# Mutating a nanobody against a methyltransferase DNA-binding domain

The target was the methylated-DNA-[protein]-cysteine S-methyltransferase DNA binding domain-containing protein of Tuwongella immobilis.

Target sequence: MFRVRNDGESNYDRIKRDVLAIVRDIPAGKVTTYAAIGAALDVMPRHVAYLLAMLTDLEQDDLPWYRVVGLAGKLSTTNPIRAGKQRAFLEAEGISFRGKWQIDAFDLVFFPIAPAAE

Starting nanobody, numbered sequentially along the chain: EVQLVESGGGLVQAGGSLRLSCAASGFSIIGAYATWYRQAPGKEREWVAAITSGGVTFYADSVKGRFTISRDNSKNTVYLQMNSLKPEDTAVYYCNVARLTSSGGGRDYWGQGTQVTVSS

Structure prediction before any mutation:
Amino acid sequence: MFRVRNDGESNYDRIKRDVLAIVRDIPAGKVTTYAAIGAALDVMPRHVAYLLAMLTDLEQDDLPWYRVVGLAGKLSTTNPIRAGKQRAFLEAEGISFRGKWQIDAFDLVFFPIAPAAE
Amino acid sequence: EVQLVESGGGLVQAGGSLRLSCAASGFSIIGAYATWYRQAPGKEREWVAAITSGGVTFYADSVKGRFTISRDNSKNTVYLQMNSLKPEDTAVYYCNVARLTSSGGGRDYWGQGTQVTVSS
């Protein structure tokens, strides 16, 4: 499926590593967007969303995947169990919701991602 | 000792009702996300119902209108009220509770399951 290139790491694996490093650094009580991560890594937001949706159970237990949301703080509802879990974890960190899937006061909890310098 | 223990399963005739309980010990369900799953012999495990820490509920299409998930934080327990049971509901029912760790991830706890058998 994925090709090993230099040093035993595929392009997919490198992008995944970079996405996960960013996610690990999002502070509790803050969120960022798939678009913000994508812009920082020059990757489409949909690819960021796919990588996070395909995390193993062990990876999900180890990093705050739930702190990454859609534009303007809207949660994806494609997988309702995952969406419910994401909302519950964000609520436990003090994030408020307006309706089922919209973060209230998104601007106050948004954590921007600086692009990598080259 | 961290445990989730399901109870309330059994044999019931079609059209009947059962109430499952999932009691947690060694940790609190406050702030947690709770899900009921089921698995029939030879089939994949499927989710049935879920409830957030704030009480928002979700149901699989196959059980909507018949099953109700609830929680009682003071008893550290999650419930599944199952009404209008059908033979197709026959399965082992599992409780899953997920809550945040201090390290910023989540931790899942699973029970051993309780058998529900619905006879026609």

All structures and binding outcomes here were computed; none was measured.

## 1. F58M

The nanobody's Phe58, in CDR2, rested against target Gly84 and Trp101. Relative to the starting baseline, F58M made the nanobody a better predicted binder, and it was kept. Met58 touched the same residues, so its flexible hydrophobic chain may simply have fitted them better than a rigid ring.

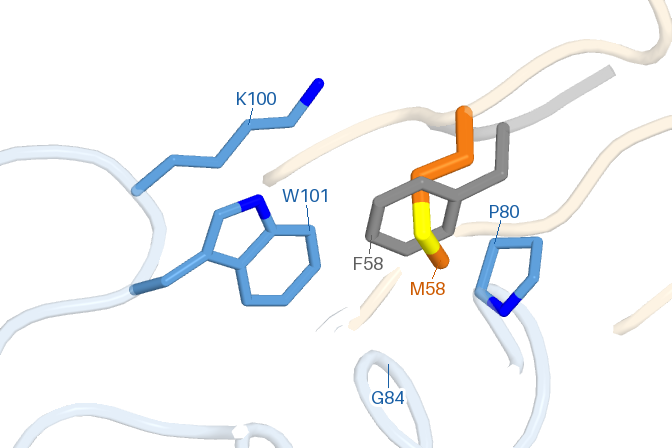
F58M near target Gly84 and Trp101, with the old side chain gray, the new one orange and target residues blue. Only one of the repeated predictions is pictured each time, with dashes for its possible hydrogen bonds; a bond that most other predictions lack is treated as absent in the text.

## 2. A32P

Ala32, in CDR1, had no consistent contact with the target. The predicted consequence of A32P was greatly weakened binding. No reliable complex emerged, and the variant was dropped. Proline restricts the backbone, which may have disturbed the loop in this particular sequence context.

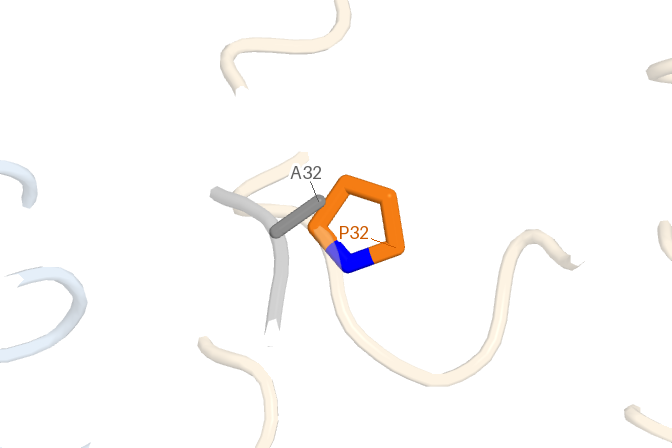
A32P, with no target residue close enough to be drawn.

## 3. G31W

Gly31, in CDR1, grazed target Ala88 and Ala92. G31W left the nanobody a weaker predicted binder and was set aside. Trp31 lay against target Glu91 and Ala92, but the nanobody's Thr52 and Ser53 lost contacts with target Ala88 and Glu91. The bulky ring may have gained its place by displacing CDR2.

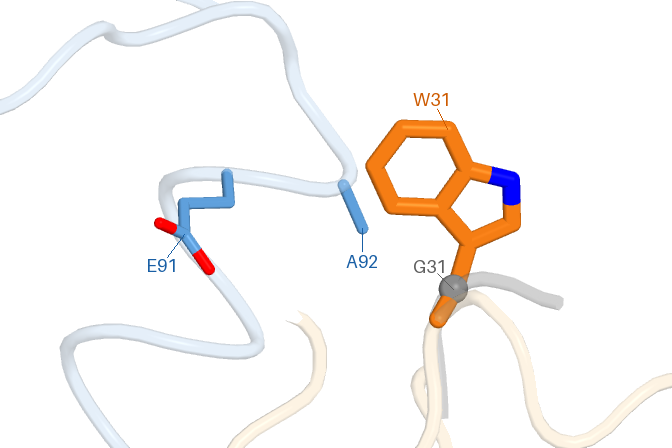
G31W beside target Glu91 and Ala92.

## 4. R99F

Arg99, in CDR3, only brushed target Phe89. Relative to the baseline, R99F made the nanobody a far poorer predicted binder. The variant could not be placed confidently on the target and was discarded. Arginine's marginal contact did not explain so large an effect.

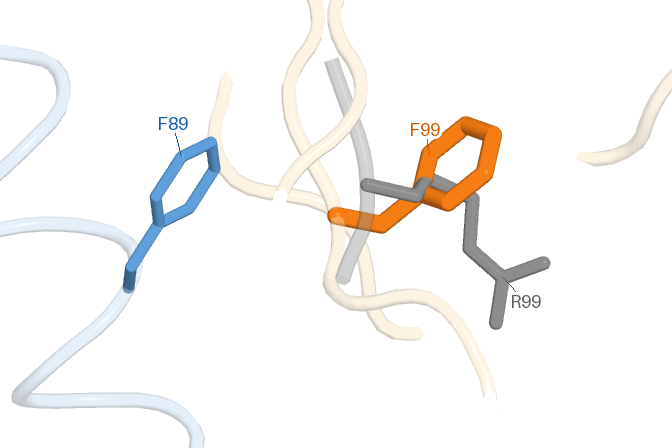
R99F near target Phe89.

## 5. I30S+M58F

Ile30, in CDR1, made no lasting target contact, while Met58 lay against target Gly84 and Trp101. The computed consequence of I30S+M58F was weakened binding, so the baseline stood. Ser30 likewise had no steady partner, and Phe58 touched the same pair as methionine. Undoing F58M plausibly contributed, although I30S could have too.

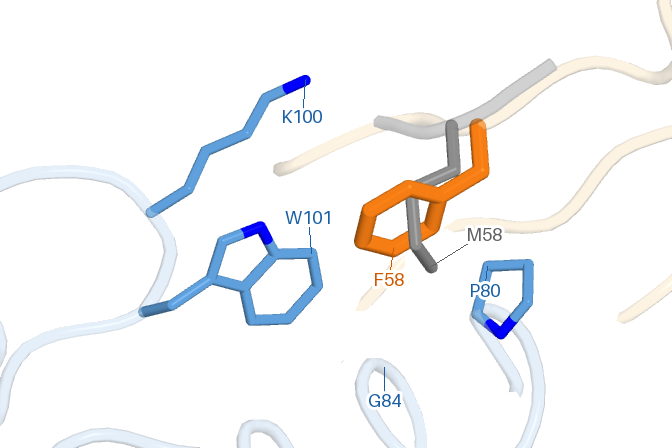
M58F near target Gly84 and Trp101.

## 6. Y33F+V56S+M58F+L100K

Tyr33, in CDR1, covered target Ile81, Gly84, Lys85 and Ala88 and hydrogen-bonded to the Ile81 backbone. Val56, in CDR2, leaned on target Arg87 and Lys100, and Met58 on Gly84 and Trp101. Leu100, in CDR3, met target Tyr66, Phe89 and Glu93.

Y33F+V56S+M58F+L100K left the nanobody a weaker predicted binder, and the set was dropped. Phe33 kept the packing without the hydrogen bond, Ser56 hydrogen-bonded to target Arg87, and Phe58 traded target Gly84 for Lys100. The nanobody's new Lys100 formed a salt bridge with target Glu93 but also approached the positively charged Arg67. Repulsion and reduced hydrophobic packing may have outweighed the polar gains, though no mutation could be singled out.

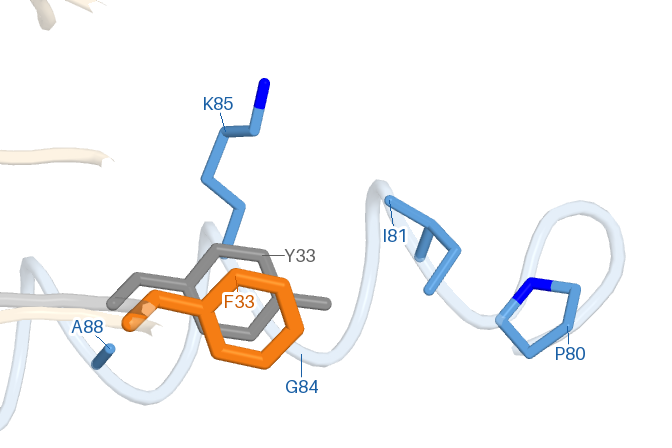
Y33F beside target Ile81, Gly84, Lys85 and Ala88.

## 7. A50S+S53P

In CDR2, Ala50 lightly touched target Ile81, and Ser53 hydrogen-bonded to target Glu91 and the Ala88 backbone. Against the baseline, A50S+S53P made the nanobody a poorer predicted binder and was not kept. Ser50 found no stable partner, and Pro53 merely rested on target Ala88. The nanobody's Thr52 and Gly54 also lost their bonds to target Glu91. Proline cannot donate hydrogen bonds, so it may have helped unravel this polar network.

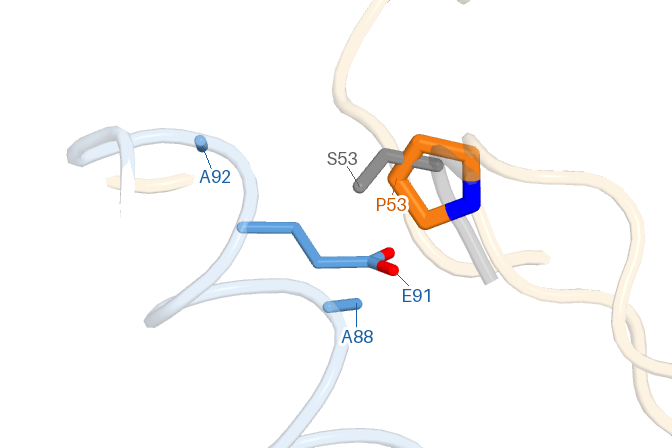
S53P near target Ala88, Glu91 and Ala92.

## 8. L100Y+R107S

In CDR3, Leu100 sat against target Tyr66, Phe89 and Glu93, and Arg107 skimmed target Asp61. The predicted consequence of L100Y+R107S was sharply weakened binding. With no dependable binding mode, the pair was discarded. Tyrosine may have been too large for the site, or losing arginine's charge near an acidic residue may have mattered.

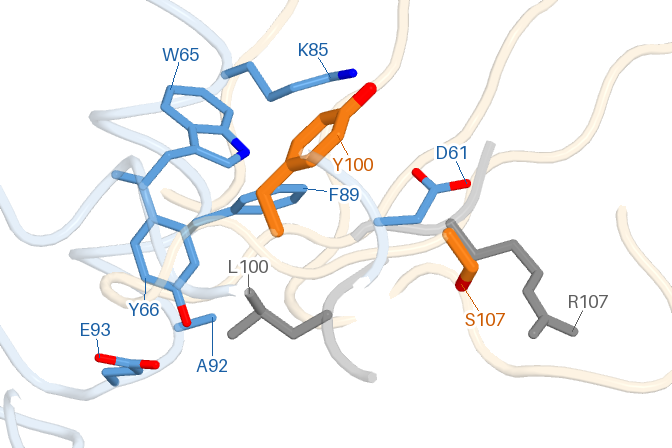
L100Y+R107S overlaid on the baseline's pose, near target Asp61, Tyr66, Phe89 and Glu93.

## 9. G105V+G106D

In CDR3, Gly105 brushed the target from Gln60 to Leu63, and Gly106 brushed target Gln60, Asp61 and Phe89. G105V+G106D left the nanobody a much weaker predicted binder. No convincing complex formed, and the baseline was retained. Glycines permit tight turns and close backbone approach, which side chains may have prevented. Aspartate would also bring negative charge toward target Asp61 and Asp62.

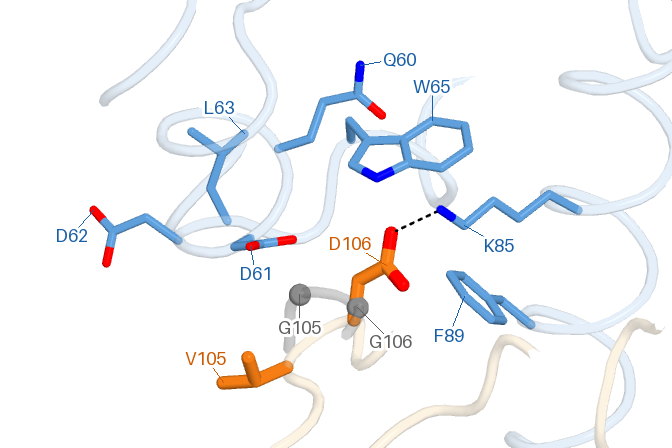
G105V+G106D near target Gln60, Asp61, Asp62 and Leu63.

## 10. Y33G+D108Q

Tyr33 covered the target helix from Ile81 to Ala88. Asp108, in CDR3, formed a salt bridge with target Lys85 while lying near the like-charged Asp61. Relative to the baseline, Y33G+D108Q made the nanobody a far poorer predicted binder. Its placement was uncertain, and it was dropped. Removing both a broad packing surface and an ion pair probably left little to hold that helix.

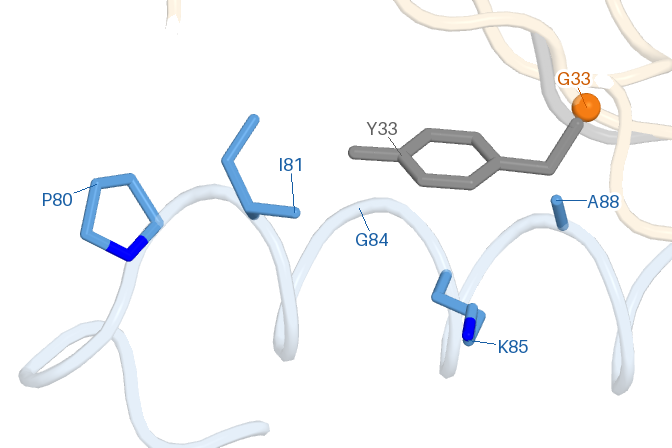
Y33G overlaid on the baseline's pose, beside target Ile81, Gly84, Lys85 and Ala88.

## 11. Y33F+L100P

Tyr33 packed along the same target helix, hydrogen-bonding to the Ile81 backbone, and Leu100 touched target Tyr66, Phe89 and Glu93. The computed consequence of Y33F+L100P was greatly strengthened binding, and this variant became the baseline.

Phe33 kept the packing without the hydroxyl, while Pro100 contacted only target Phe89. The nanobody's Ser53 gained a backbone hydrogen bond to target Glu91, Met58 reached target Ile81, and Ala98 packed against target Lys85. Proline may have stiffened CDR3 in a useful shape, and phenylalanine may have seated more snugly, but their contributions were not separated.

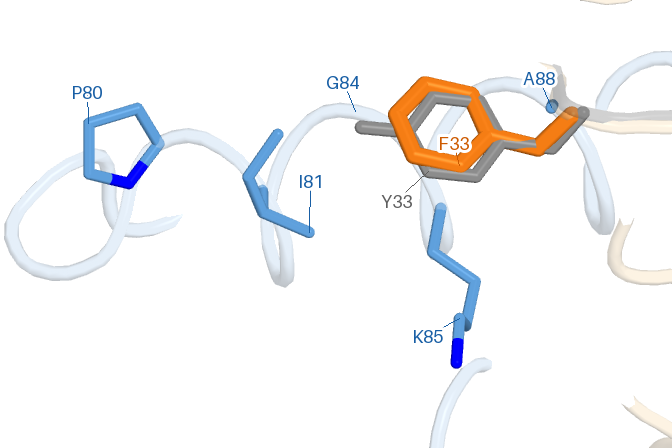
Y33F against target Ile81, Gly84, Lys85 and Ala88.

## 12. R99F+R107Y

Arg99 and Arg107 made glancing contact with target Phe89 and Asp61, respectively. R99F+R107Y left the nanobody a weaker predicted binder and was not adopted. Both rings stayed marginal, while the nanobody's Thr52 and Ser53 lost hydrogen bonds to target Glu91 and Ala88. Removing two positive charges may have reduced attraction to the acidic patch around target Asp61.

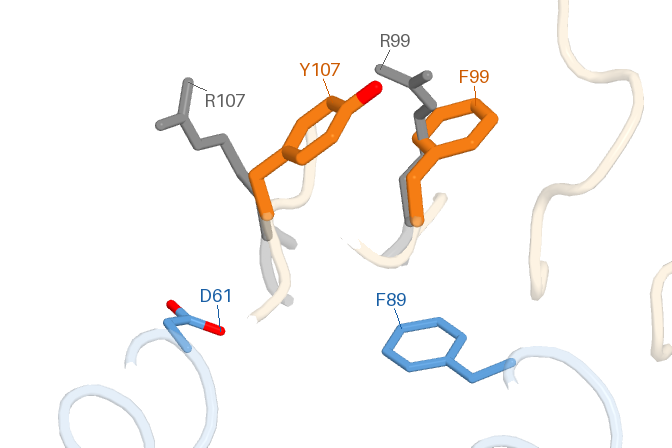
R99F+R107Y near target Phe89 and Asp61.

## 13. A32P+R99F

Ala32 now grazed target Ala88, and Arg99 still brushed target Phe89. Relative to the baseline, A32P+R99F made the nanobody a roughly equivalent predicted binder, and the baseline stayed. Pro32 packed against target Ala88 and Phe89, perhaps offsetting contacts lost by the nanobody's Thr52 and Ser53, while Phe99 remained peripheral. Each mutation had been very damaging alone on the earlier baseline, so their effects appeared to depend on the surrounding sequence.

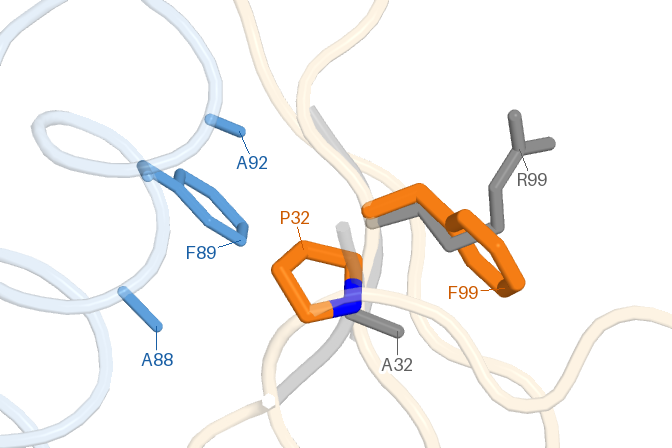
A32P+R99F near target Ala88, Phe89 and Ala92.

## 14. G54S

Gly54, in CDR2, hydrogen-bonded through its backbone to target Glu91. The predicted consequence of G54S was essentially preserved binding, and the baseline was unchanged. Ser54 bonded to target Arg87 and Glu91, but the nanobody's Thr52 lost contacts with both and with Ala88. Gains and losses seemed to cancel.

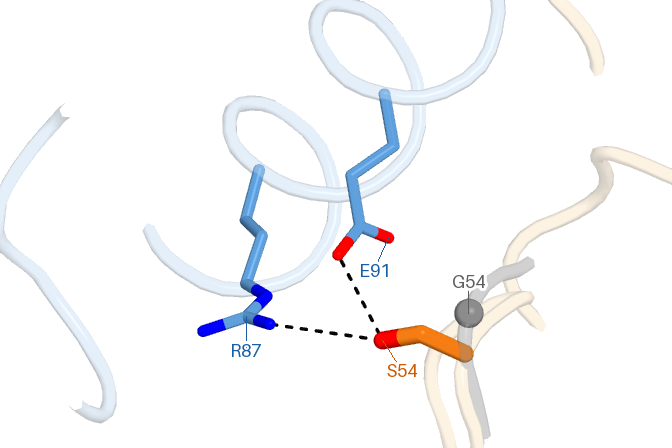
G54S beside target Arg87 and Glu91.

## 15. G31I+A32P+G54S+R99F

Gly31 skimmed target Ala88 and Ala92, Ala32 grazed Ala88, Gly54 bonded to Glu91, and Arg99 brushed Phe89. G31I+A32P+G54S+R99F left the nanobody a stronger predicted binder, and all four mutations were carried forward.

Ile31 had no steady target contact, Pro32 and Phe99 stayed marginal, and Ser54 hydrogen-bonded to target Glu91. The nanobody's Gly104 gained a backbone hydrogen bond to target Tyr66, while its Thr52 and Ser53 lost contacts. These changes did not clearly explain the gain. Loop shape may have mattered, and G31I, the only untried mutation, could not be credited alone.

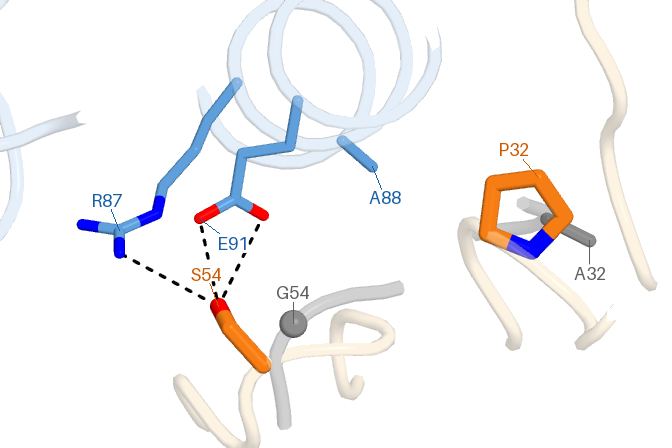
G54S and A32P near target Arg87, Ala88 and Glu91.

## 16. F33Y+V56N+M58K+G104S

Phe33 covered the target helix from Ile81 to Ala88, Val56 leaned on target Arg87 and Lys100, Met58 met target Gly84 and Trp101, and Gly104 bonded to target Tyr66. Against the baseline, F33Y+V56N+M58K+G104S made the nanobody a far poorer predicted binder. No trustworthy complex emerged, and the set was discarded. Making three packing residues more polar, including a lysine near an already basic patch, was a plausible cause.

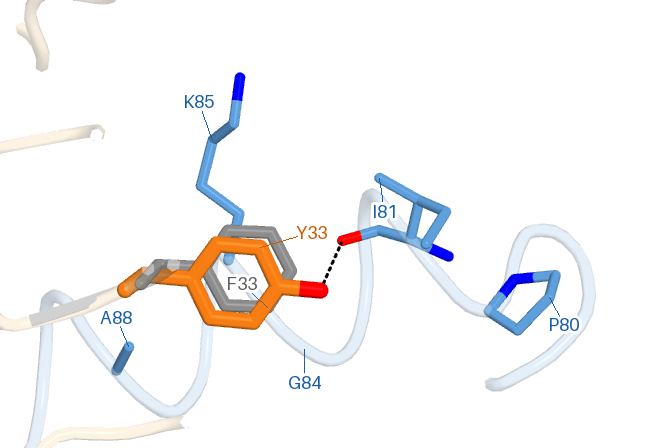
F33Y beside target Ile81, Gly84, Lys85 and Ala88.

## 17. P32D+F33L+A98T+D108F

Pro32 grazed target Ala88, and Phe33 lay along that helix. In CDR3, Ala98 packed against target Lys85 and Phe89, and Asp108 paired with Lys85. The computed consequence of P32D+F33L+A98T+D108F was severely weakened binding. The variant had no well-defined position on the target and was dropped. Three mutations altered residues surrounding target Lys85, so lost packing, crowding and the missing salt bridge may all have contributed.

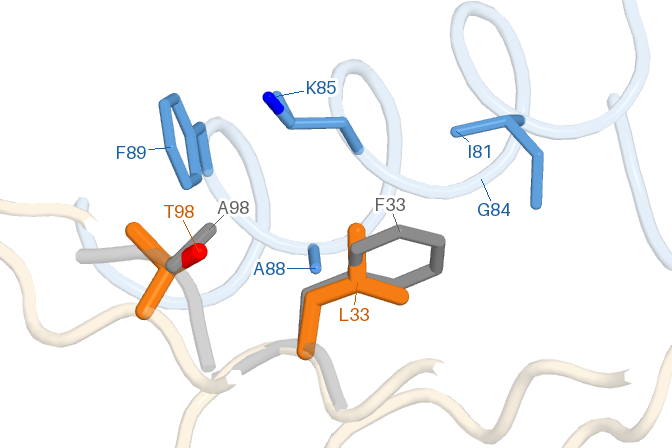
F33L and A98T overlaid on the baseline's pose, near target Ile81, Lys85, Ala88 and Phe89.

## 18. S54D+P100I+G105A+D108N

Ser54 bonded to target Glu91, and Pro100 rested on target Phe89. Gly105 brushed target Gln60 to Leu63, Tyr66 and Phe89, while Asp108 paired with target Lys85. S54D+P100I+G105A+D108N left the nanobody a weaker predicted binder, so the baseline stood.

Asp54 formed a salt bridge with target Arg87 but sat near the like-charged Glu91. Ile100 reached target Tyr66, Phe89 and Glu93, Ala105 grazed only Asp61, and Asn108 held Lys85 by a hydrogen bond instead of an ion pair. The nanobody's Gly104 lost its bond to target Tyr66. Charge conflict and a shifted CDR3 may have outweighed the wider packing.

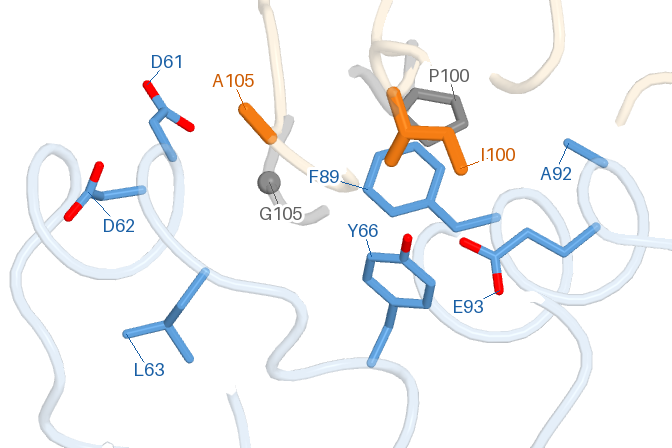
P100I and G105A near target Asp61, Tyr66, Phe89 and Glu93.

## The final design and what the target favored

Variant 15 was the best overall, carrying G31I+A32P+Y33F+G54S+F58M+R99F+L100P. It was predicted to bind far better than the starting nanobody, with a confidently modelled interface.

Final sequence: EVQLVESGGGLVQAGGSLRLSCAASGFSIIIPFATWYRQAPGKEREWVAAITSSGVTMYADSVKGRFTISRDNSKNTVYLQMNSLKPEDTAVYYCNVAFPTSSGGGRDYWGQGTQVTVSS

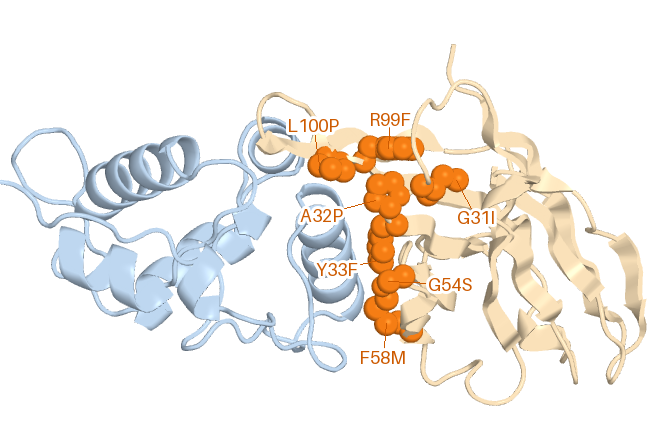
The final complex, with the target pale blue, the nanobody pale orange and side chains that differ from the start as orange spheres.

The predictions favored hydrophobic cover along the target helix from Pro80 to Phe89. The nanobody supplied an aromatic Phe33 over target Ile81, Gly84, Lys85 and Ala88, framework Trp47 against Pro80 and Ile81, a small Ala98 against Lys85 and Phe89, and a compact Pro100 on Phe89. Its Thr52 met target Ala88, Val56 met Arg87 and Lys100, and flexible Met58 met Gly84 and Trp101. Of the retained mutations, only F58M improved predicted binding by itself.

Around that core, the predictions favored a neutral hydrogen-bond donor at nanobody position 54 for target Glu91 and an acidic Asp108 for target Lys85. They also favored glycines at nanobody positions 104 to 106, whose backbone bonded to target Tyr66 and Asp61.

They disfavored tryptophan at nanobody position 31. They also disfavored variants that removed the ring at 33, put proline at 53, made 56 or 58 polar, replaced Arg107, Asp108 or those CDR3 glycines, or added a charge beside a like charge on the target. Those warnings came from combined mutations, so each is tentative and, as A32P and R99F suggested, could change with the surrounding sequence.